# Tuning an antibody Fv against a DUF1722 protein

The target is a DUF1722 domain-containing protein from Bacillales.

Target sequence: MDQKKTEILWREEKYNVMFHSQNYYNKIRQTMKNKAAYEEISALIEQALNLTPTEGSMRNACQHMWGYFKKVATEEEKKQYEQLIQTSSFSELLTFLRQLAEKYGVTYLLESRVLER

Starting Fv, numbered sequentially along each chain: VH: EVQLVQSGAEVKKPGASVKVSCKASGYDFYGYMIHWVRQAPGQGLEWIGGIRVHRGRTKYRQKFQGRVTMTADTSTSTVYMELSSLRSEDTAVYYCARDPYSEYGPYSSWKLDVWGQGTLVTVSS VL: DVQVTQSPSSLSASVGDRVTITCRSSQSALYGGGRNRLSWYLHKPGKAPQLLIYEASNRASGVPDRFSGSGSGTDFTLTISSLQPEDFATYYCMQSSPTTATFGQGTKVEIK

Predicted structure:
């Protein structure tokens, strides 16, 4: 019951956390393995999301999300991804990743808060 | 036992609004979407929209965008659908149905596995 | 917009008959993970619809084995191998995307 609620929270926030800090992403993953309470996980997520994202953390998260599309994306979609990631156009890249998640039916990304635009 | 129980029949005049409730029991409310589907007299089933109950995130069929609002109250395990600016063609039986979206892993497929009993909404002068 | 067309619109059949209903979609229902986003429902007047088949071919819990679904991509079939008295109803397929769902127009199965 509380564990299912916590698992849903983490599924929805993990890419948003990664977008802000890989260190918090790793810490929360480990804390989840220890069956931490919802309130503890929620507090750690809030701390992560209060950080200012760096170019490195934004790039890393987008690269991980892109992984869902590598094998199915068209040539044109791959070119668009490469242009956006190379130019560090992360706001546009998040919008693009949402469009791809809708096109290809990737529920984890559609449920991810980082892609709420 | 898993159940969705809807509010009773409504009679409305054109231009009014209606708010239909759908109370869930027998399962973990957090892990599901609730969808709304209607059937007008002599017509087939029509999907209106759906709501992810724990965040209130909604998706609406375009033709209802701007007239429909879906909300969820997790403390009572109840979803509401409000349809405004009613017209006679909105006369229909309105169903809520649940979808176990959280069980799909990374790739979603909607399936409406448990349905409410339906609510007749009649719009007449 | 996805357009979903069932065939036939109605049919008459006797108890024991094999019944086949087709569903054709204007866009592929085949999504990531190799899943066809198509489901089948049974609906009788005055009753709630009932899920029969999800992801094109999986029977929902409690659905008898006389119901089977097949197909992939844009063309799908619901088969009732031996029609029973309780099977006289209207049948709908539904295709979903991540953001919307579309029902076919329905197929009414009537007693001959």
């Amino acid at each position: 019951m509380d564990q299912k609620k916590t698992e849903i929270l983490w599924r929805e926030e993990k890419y948003n956390v990664m977008f802000h800090s890989q260190n918090y992403y790793n810490k929360i993953r480990q804390t989840m393995k220890n069956k931490a309470a919802y309130e503890e996980i929620s507090a750690l997520i809030e701390q992560a999301l209060n950080l200012t994202p760096t170019e490195g953390s934004m790039r890393n998260a987008c690269q991980h999300m892109w992984g869902y599309f590598k094998k199915v994306a068209t040539e044109e979609e791959k070119k668009q991804y490469e242009q956006l990631i190379q130019t560090s156009s992360f706001s546009e890249l998040l919008t693009f990743l949402r469009q791809l998640a809708e096109k290809y039916g990737v529920t984890y990304l559609l449920e991810s808060r980082v892609l709420e635009r | 036992e898993v159940q969705l129980v809807q509010s009773g029949a409504e009679v409305k005049k054109p231009g009014a609004s209606v708010k239909v409730s759908c109370k869930a029991s027998g399962y973990d409310f957090y892990g599901y979407m609730i969808h709304w589907v209607r059937q007008a007299p002599g017509q087939g089933l029509e999907w209106i929209g759906g709501i992810r109950v724990h965040r209130g995130r909604t998706k609406y069929r375009q033709k209802f965008q701007g007239r429909v609002t879906m909300t969820a109250d997790t403390s009572t395990s109840t979803v509401y659908m409000e349809l405004s600016s009613l017209r006679s063609e909105d006369t229909a039986v309105y169903y809520c149905a649940r979808d176990p979206y959280s069980e799909y892993g990374p790739y979603s497929s909607w399936k409406l596995d448990v349905w409410g009993q339906g609510t007749l909404v009649t719009v007449s002068s | 917009d996805v357009q979903v067309t069932q065939s036939p619109s109605s049919l008459s059949a006797s108890v024991g008959d094999r019944v086949t209903i087709t569903c054709r979609s204007s866009q592929s229902a085949l999504y990531g993970g190799g899943r066809n986003r198509l489901s089948w429902y049974l609906h009788k007047p005055g009753k709630a619809p009932q899920l029969l088949i999800y992801e094109a071919s999986n029977r929902a819990s409690g659905v008898p084995d006389r119901f089977s679904g097949s197909g992939s991509g844009t063309d799908f079939t619901l088969t009732i191998s031996s029609l029973q008295p309780e099977d006289f109803a209207t049948y709908y397929c539904m295709q979903s995307s991540p953001t919307t769902a579309t029902f076919g127009q329905g197929t009414k199965v009537e007693i001959k």

All structures and binding outcomes here are computed predictions, and none has been measured.

## Candidate 1: VL Gly32 to leucine

Introduced into the starting design, leucine in place of VL Gly32 produces a predicted gain in binding. The glycine, in CDR-L1, offers only a backbone hydrogen bond to target Tyr104. Leucine keeps that bond and packs against target Val72 and Tyr104, so the benefit probably comes from covering nonpolar surface. VL Arg37 also gains a hydrogen bond to the backbone of target Gly105. This becomes the working design.

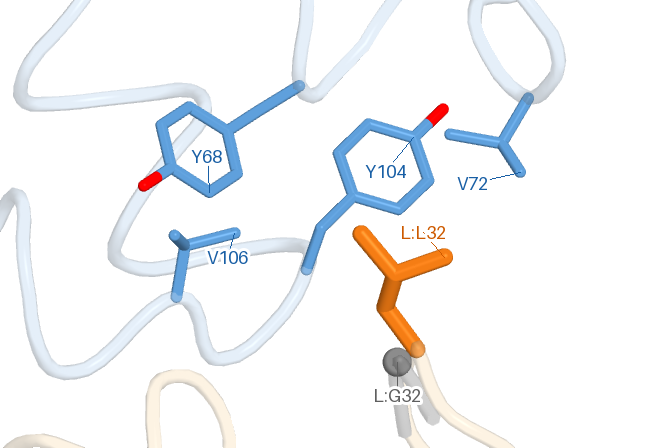
VL Gly32 (gray) and its leucine replacement (orange), with target Tyr68, Val72, Tyr104 and Val106 (blue). In every panel, a dashed line is a polar contact in that particular model; the text follows the consensus of the predictions, so the two can differ.

## Candidate 2: VH Arg57 to tryptophan

Predicted affinity with tryptophan in place of VH Arg57 stays level with the working design. In CDR-H2, the arginine forms a salt bridge with target Glu116 and a hydrogen bond to the backbone of target Leu110, but sits near the target's positive Arg98. Tryptophan merely grazes Leu110. Relief from repulsion may offset the lost bonds. The mutation is not kept.

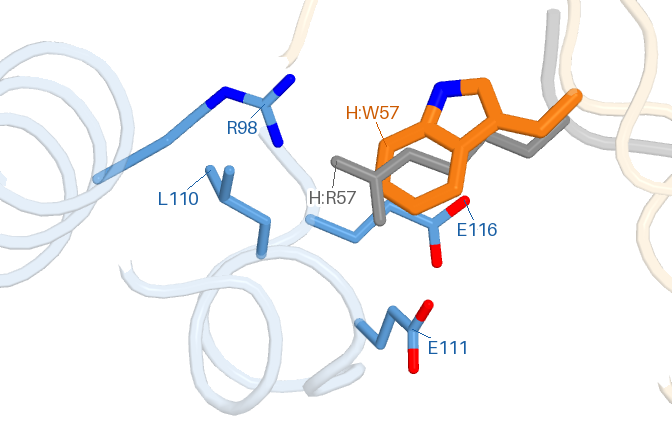
Tryptophan in place of VH Arg57, with target Arg98, Leu110, Glu111 and Glu116.

## Candidate 3: VH Gly105 to leucine

Binding-wise, the variant with leucine in place of VH Gly105 is predicted to be severely impaired. This CDR-H3 glycine only brushes target Tyr108. With leucine, the complex cannot be modelled reliably, so no particular contact can be blamed. Glycine stays.

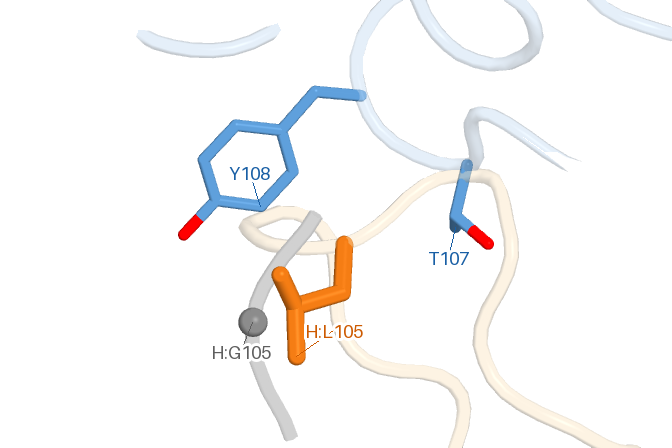
Leucine in place of VH Gly105, overlaid on the working design's pose, with target Thr107 and Tyr108.

## Candidate 4: VH Gly105 to asparagine

The computed verdict on asparagine in place of VH Gly105 is greatly reduced binding. A polar amide near target Tyr108 fares much as the hydrophobic leucine does, and the binding geometry is again too uncertain to show why. The working design stands.

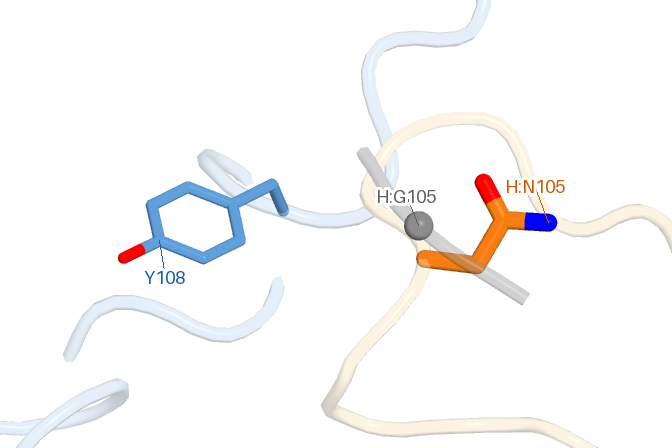
Asparagine in place of VH Gly105, with target Tyr108.

## Candidate 5: VH Arg57 to lysine

Introducing lysine in place of VH Arg57 produces a gain in predicted binding. Lysine retains the packing and salt bridge with target Glu116, remains near target Arg98 and loses the bond to target Leu110. Its compact charged tip may fit better than arginine's broad one, though the contacts alone do not explain the gain. Lysine is carried forward.

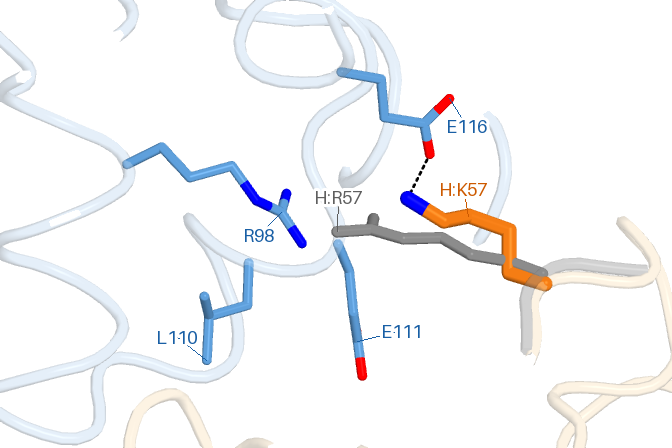
Lysine in place of VH Arg57, with target Arg98, Leu110, Glu111 and Glu116.

## Candidate 6: VH Gly105 to aspartate

Modelled affinity with aspartate in place of VH Gly105 improves on the working design. Glycine's light touch on target Tyr108 goes, and aspartate finds no lasting target partner. Elsewhere, VH Lys57 gains a hydrogen bond to the backbone of target Leu110. VH Arg52 trades packing on target Glu111 for a salt bridge to it, and loses a bridge to target Glu116.

Since the similarly sized asparagine fares so poorly, the negative charge may be what matters, perhaps through the loop's shape. Aspartate joins the working design.

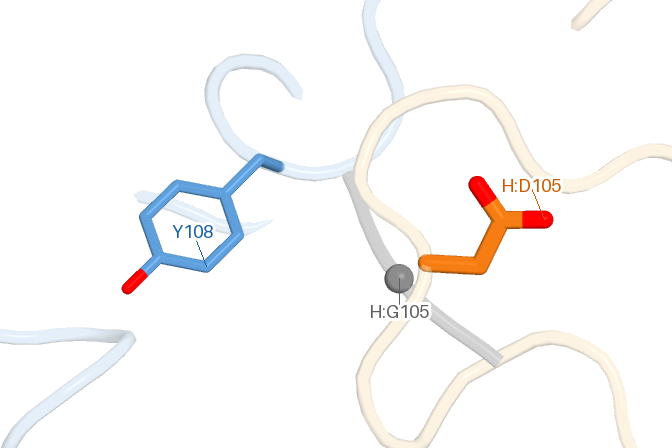
Aspartate in place of VH Gly105, with target Tyr108.

## Candidate 7: VH Gly31 to alanine

With alanine in place of VH Gly31, binding is predicted to be impaired. The CDR-H1 glycine skims target Ile8, and alanine adds only a faint contact with target Lys4. VH Arg52 and VH Tyr101 both gain bonds to target Glu12, so the contacts leave the decline unexplained. Glycine is retained.

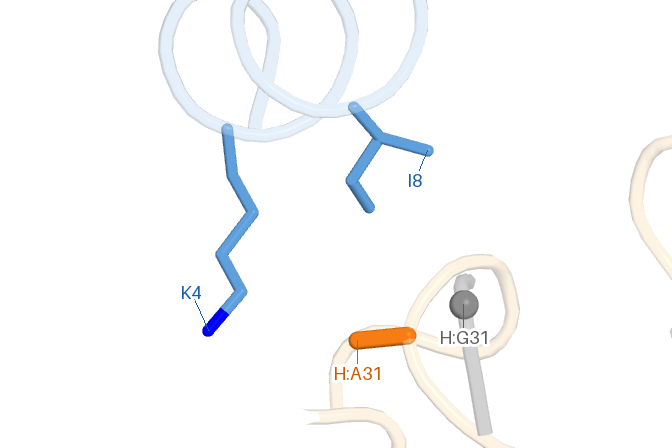
Alanine in place of VH Gly31, with target Lys4 and Ile8.

## Candidate 8: VH Asp28 to serine, VH Tyr101 to arginine

The verdict on serine in place of VH Asp28 plus arginine in place of VH Tyr101 is essentially unchanged predicted binding. In CDR-H1, serine drops aspartate's marginal contacts with target Met1 and Lys4. In CDR-H3, arginine turns a slight contact with target Glu111 into packing and a salt bridge, but lies near the like charge of target Arg11.

Meanwhile, VH Arg52 shifts its salt bridge from target Glu111 to Glu116, VH His54 stops packing against target Ile8, and VH Lys57 loses its bond to target Leu110. Gains and losses may cancel, and neither mutation is kept.

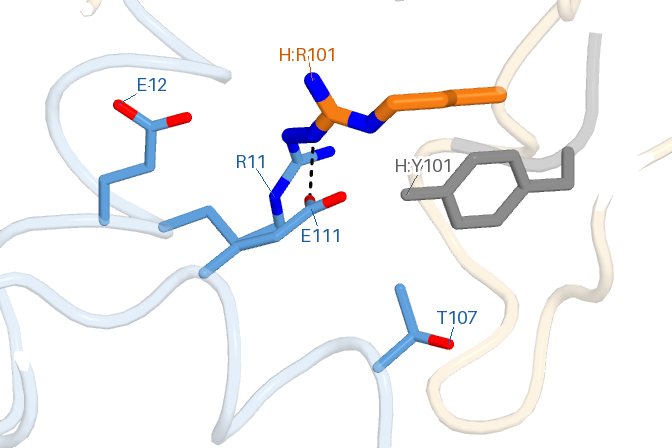
Arginine in place of VH Tyr101, with target Arg11, Glu12, Thr107 and Glu111.

## Candidate 9: VH Arg55 to tyrosine

Putting tyrosine in place of VH Arg55 produces a large predicted loss in binding. Despite lying near target Arg113, this CDR-H2 arginine forms salt bridges with target Glu12 and Glu116 and a hydrogen bond to the backbone of target Glu111. Neutral tyrosine only grazes Arg113 and Glu116. Losing that network is the likely cost, and arginine stays.

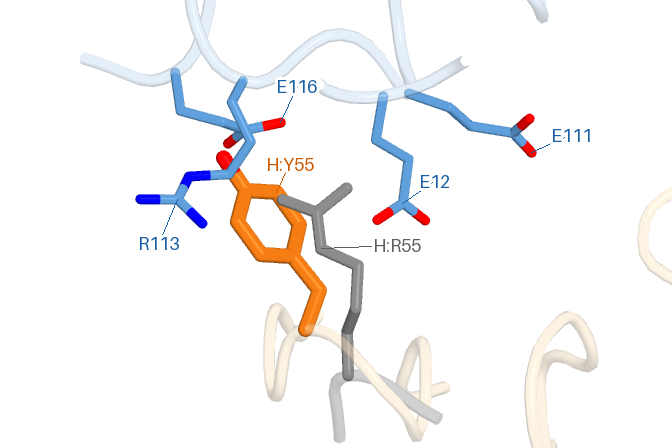
Tyrosine in place of VH Arg55, with target Glu12, Glu111, Arg113 and Glu116.

## Candidate 10: VH Tyr107 to tryptophan

Expected affinity with tryptophan in place of VH Tyr107 falls far below that of the working design. The CDR-H3 tyrosine rests against target Val106. A larger ring may not fit, but without a dependable model of the complex, that is a guess. Tyrosine remains.

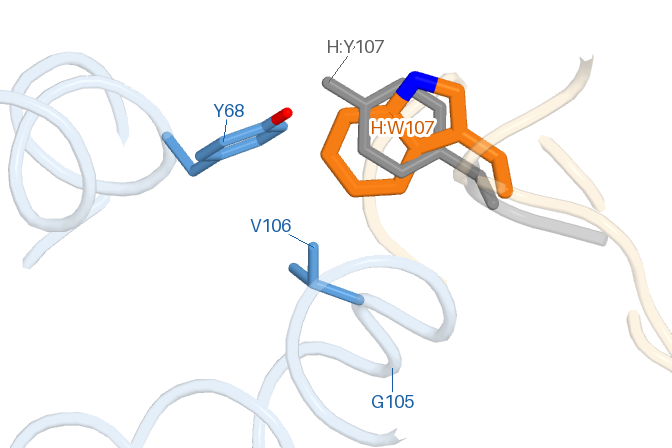
Tryptophan in place of VH Tyr107, with target Tyr68, Gly105 and Val106.

## Candidate 11: VH Arg55 to lysine

Binding-wise, the variant with lysine in place of VH Arg55 is predicted to be badly impaired. No trustworthy bound arrangement emerges. Lysine preserves the charge, which suggests that linking target Glu12, Glu111 and Glu116 also takes arginine's reach and forked, hydrogen-bonding tip. The mutation is dropped.

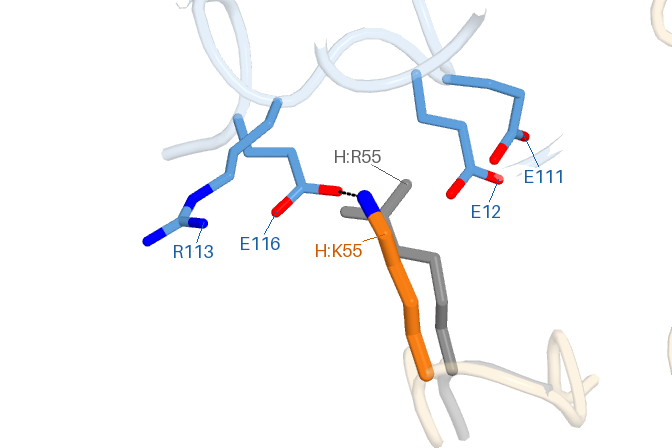
Lysine in place of VH Arg55, with target Glu12, Glu111, Arg113 and Glu116.

## Candidate 12: VL Arg37 to phenylalanine

The computed verdict on phenylalanine in place of VL Arg37 is sharply reduced binding. The CDR-L1 arginine hydrogen-bonds to the backbone of target Gly105. Phenylalanine's ring has no donor and scarcely reaches that residue, which plausibly explains the loss. Arginine is retained.

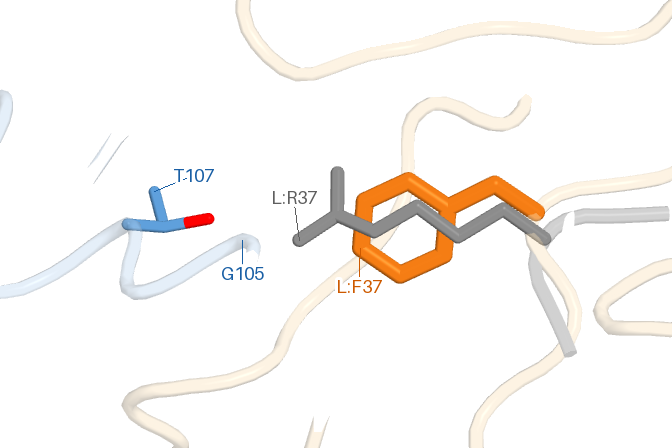
Phenylalanine in place of VL Arg37, with target Gly105 and Thr107.

## Candidate 13: VH Arg55 to lysine, VL Pro98 to leucine

Introduced together, lysine in place of VH Arg55 and leucine in place of VL Pro98 produce a large loss in predicted binding. The CDR-L3 proline sits against target Glu102 and Leu110, but the variant cannot be placed reliably enough to compare contacts. The lysine is very costly alone, so leucine's own effect is unknown. Neither is kept.

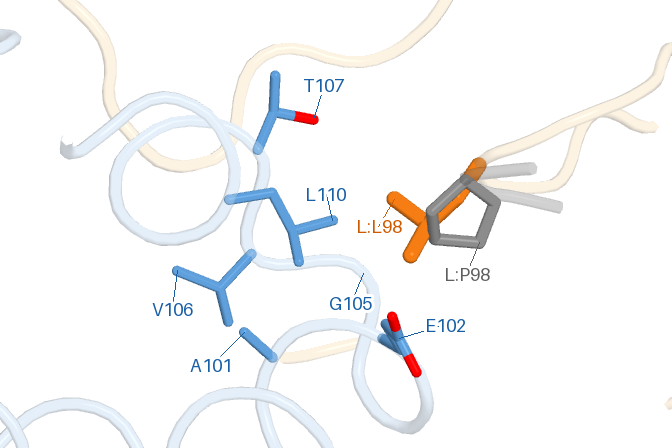
Leucine in place of VL Pro98, with target residues including Glu102 and Leu110.

## Candidate 14: VH Asp28 to glycine

Predicted affinity with glycine in place of VH Asp28 shows no real departure from the working design. Aspartate brushes target Met1 and Lys4, and glycine only Met1, suggesting that this side chain contributes little. Aspartate stays.

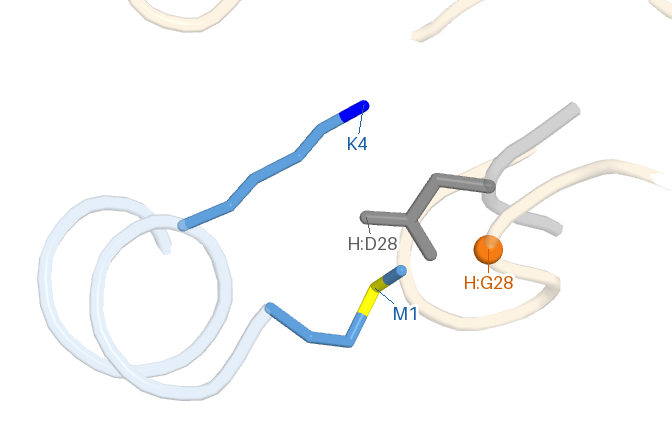
Glycine in place of VH Asp28, with target Met1 and Lys4.

## Candidate 15: VH Ser102 to glutamine, VH Glu103 to valine

With glutamine in place of VH Ser102 and valine in place of VH Glu103, modelled binding is improved. In CDR-H3, serine has no persistent target contact, while glutamine just reaches target Arg11. Glutamate only skims target Lys4 and Arg11, whereas valine packs against target Glu7, Ile8 and Arg11 and hydrogen-bonds to Arg11 through its backbone. VH Tyr101 also gains a hydrogen bond to target Glu12.

A compact nonpolar side chain plausibly suits this helix face, but neither mutation is tested alone, so the credit goes to the pair. Both are kept.

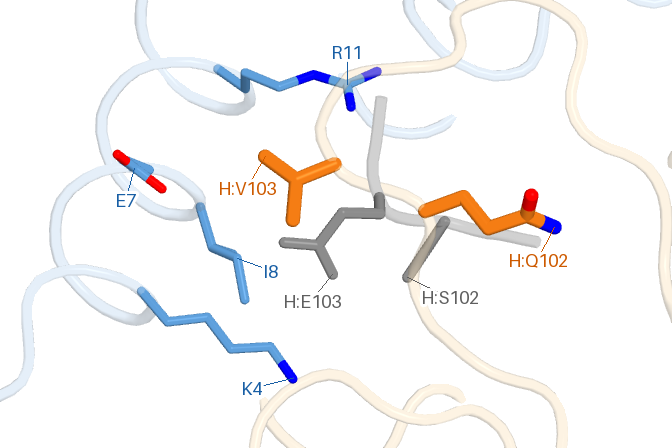
Glutamine and valine in place of VH Ser102 and Glu103, with target Lys4, Glu7, Ile8 and Arg11.

## The resulting design

Candidate 15 ranks best overall, with a confidently modelled interface and far better predicted binding than the start. It carries VL Leu32 and VH Lys57, Gln102, Val103 and Asp105.

Final sequence: VH: EVQLVQSGAEVKKPGASVKVSCKASGYDFYGYMIHWVRQAPGQGLEWIGGIRVHRGKTKYRQKFQGRVTMTADTSTSTVYMELSSLRSEDTAVYYCARDPYQVYDPYSSWKLDVWGQGTLVTVSS VL: DVQVTQSPSSLSASVGDRVTITCRSSQSALYLGGRNRLSWYLHKPGKAPQLLIYEASNRASGVPDRFSGSGSGTDFTLTISSLQPEDFATYYCMQSSPTTATFGQGTKVEIK

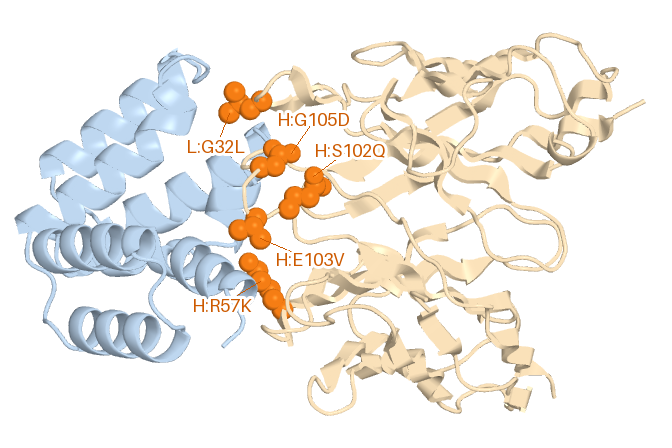
The final complex, with the target pale blue, the Fv pale orange and the mutated side chains as orange spheres.

## What this target wants

At the target's acidic patch of Glu12, Glu111 and Glu116, the predictions favor a positive CDR-H2. VH Arg52 pairs with Glu111, arginine is strongly preferred at VH 55, and lysine does best of those tried at VH 57.

Along the target's Glu102 to Leu110 stretch, they favor backbone hydrogen bonds with packing alongside. That means leucine at VL 32, arginine at VL 37 and tyrosine at VH 107, supported by VH Pro106, VL Tyr31 and VL Pro98. On the target helix around Ile8, they favor VH Val103 paired with Gln102, beside the rings of VH Tyr30, His54 and Tyr101. Aspartate is preferred at VH 105 despite making no stable target contact, while VH 28 appears tolerant.

The predictions argue against tyrosine or lysine at VH 55, leucine or asparagine at VH 105, tryptophan at VH 107, phenylalanine at VL 37 and, less strongly, alanine at VH 31.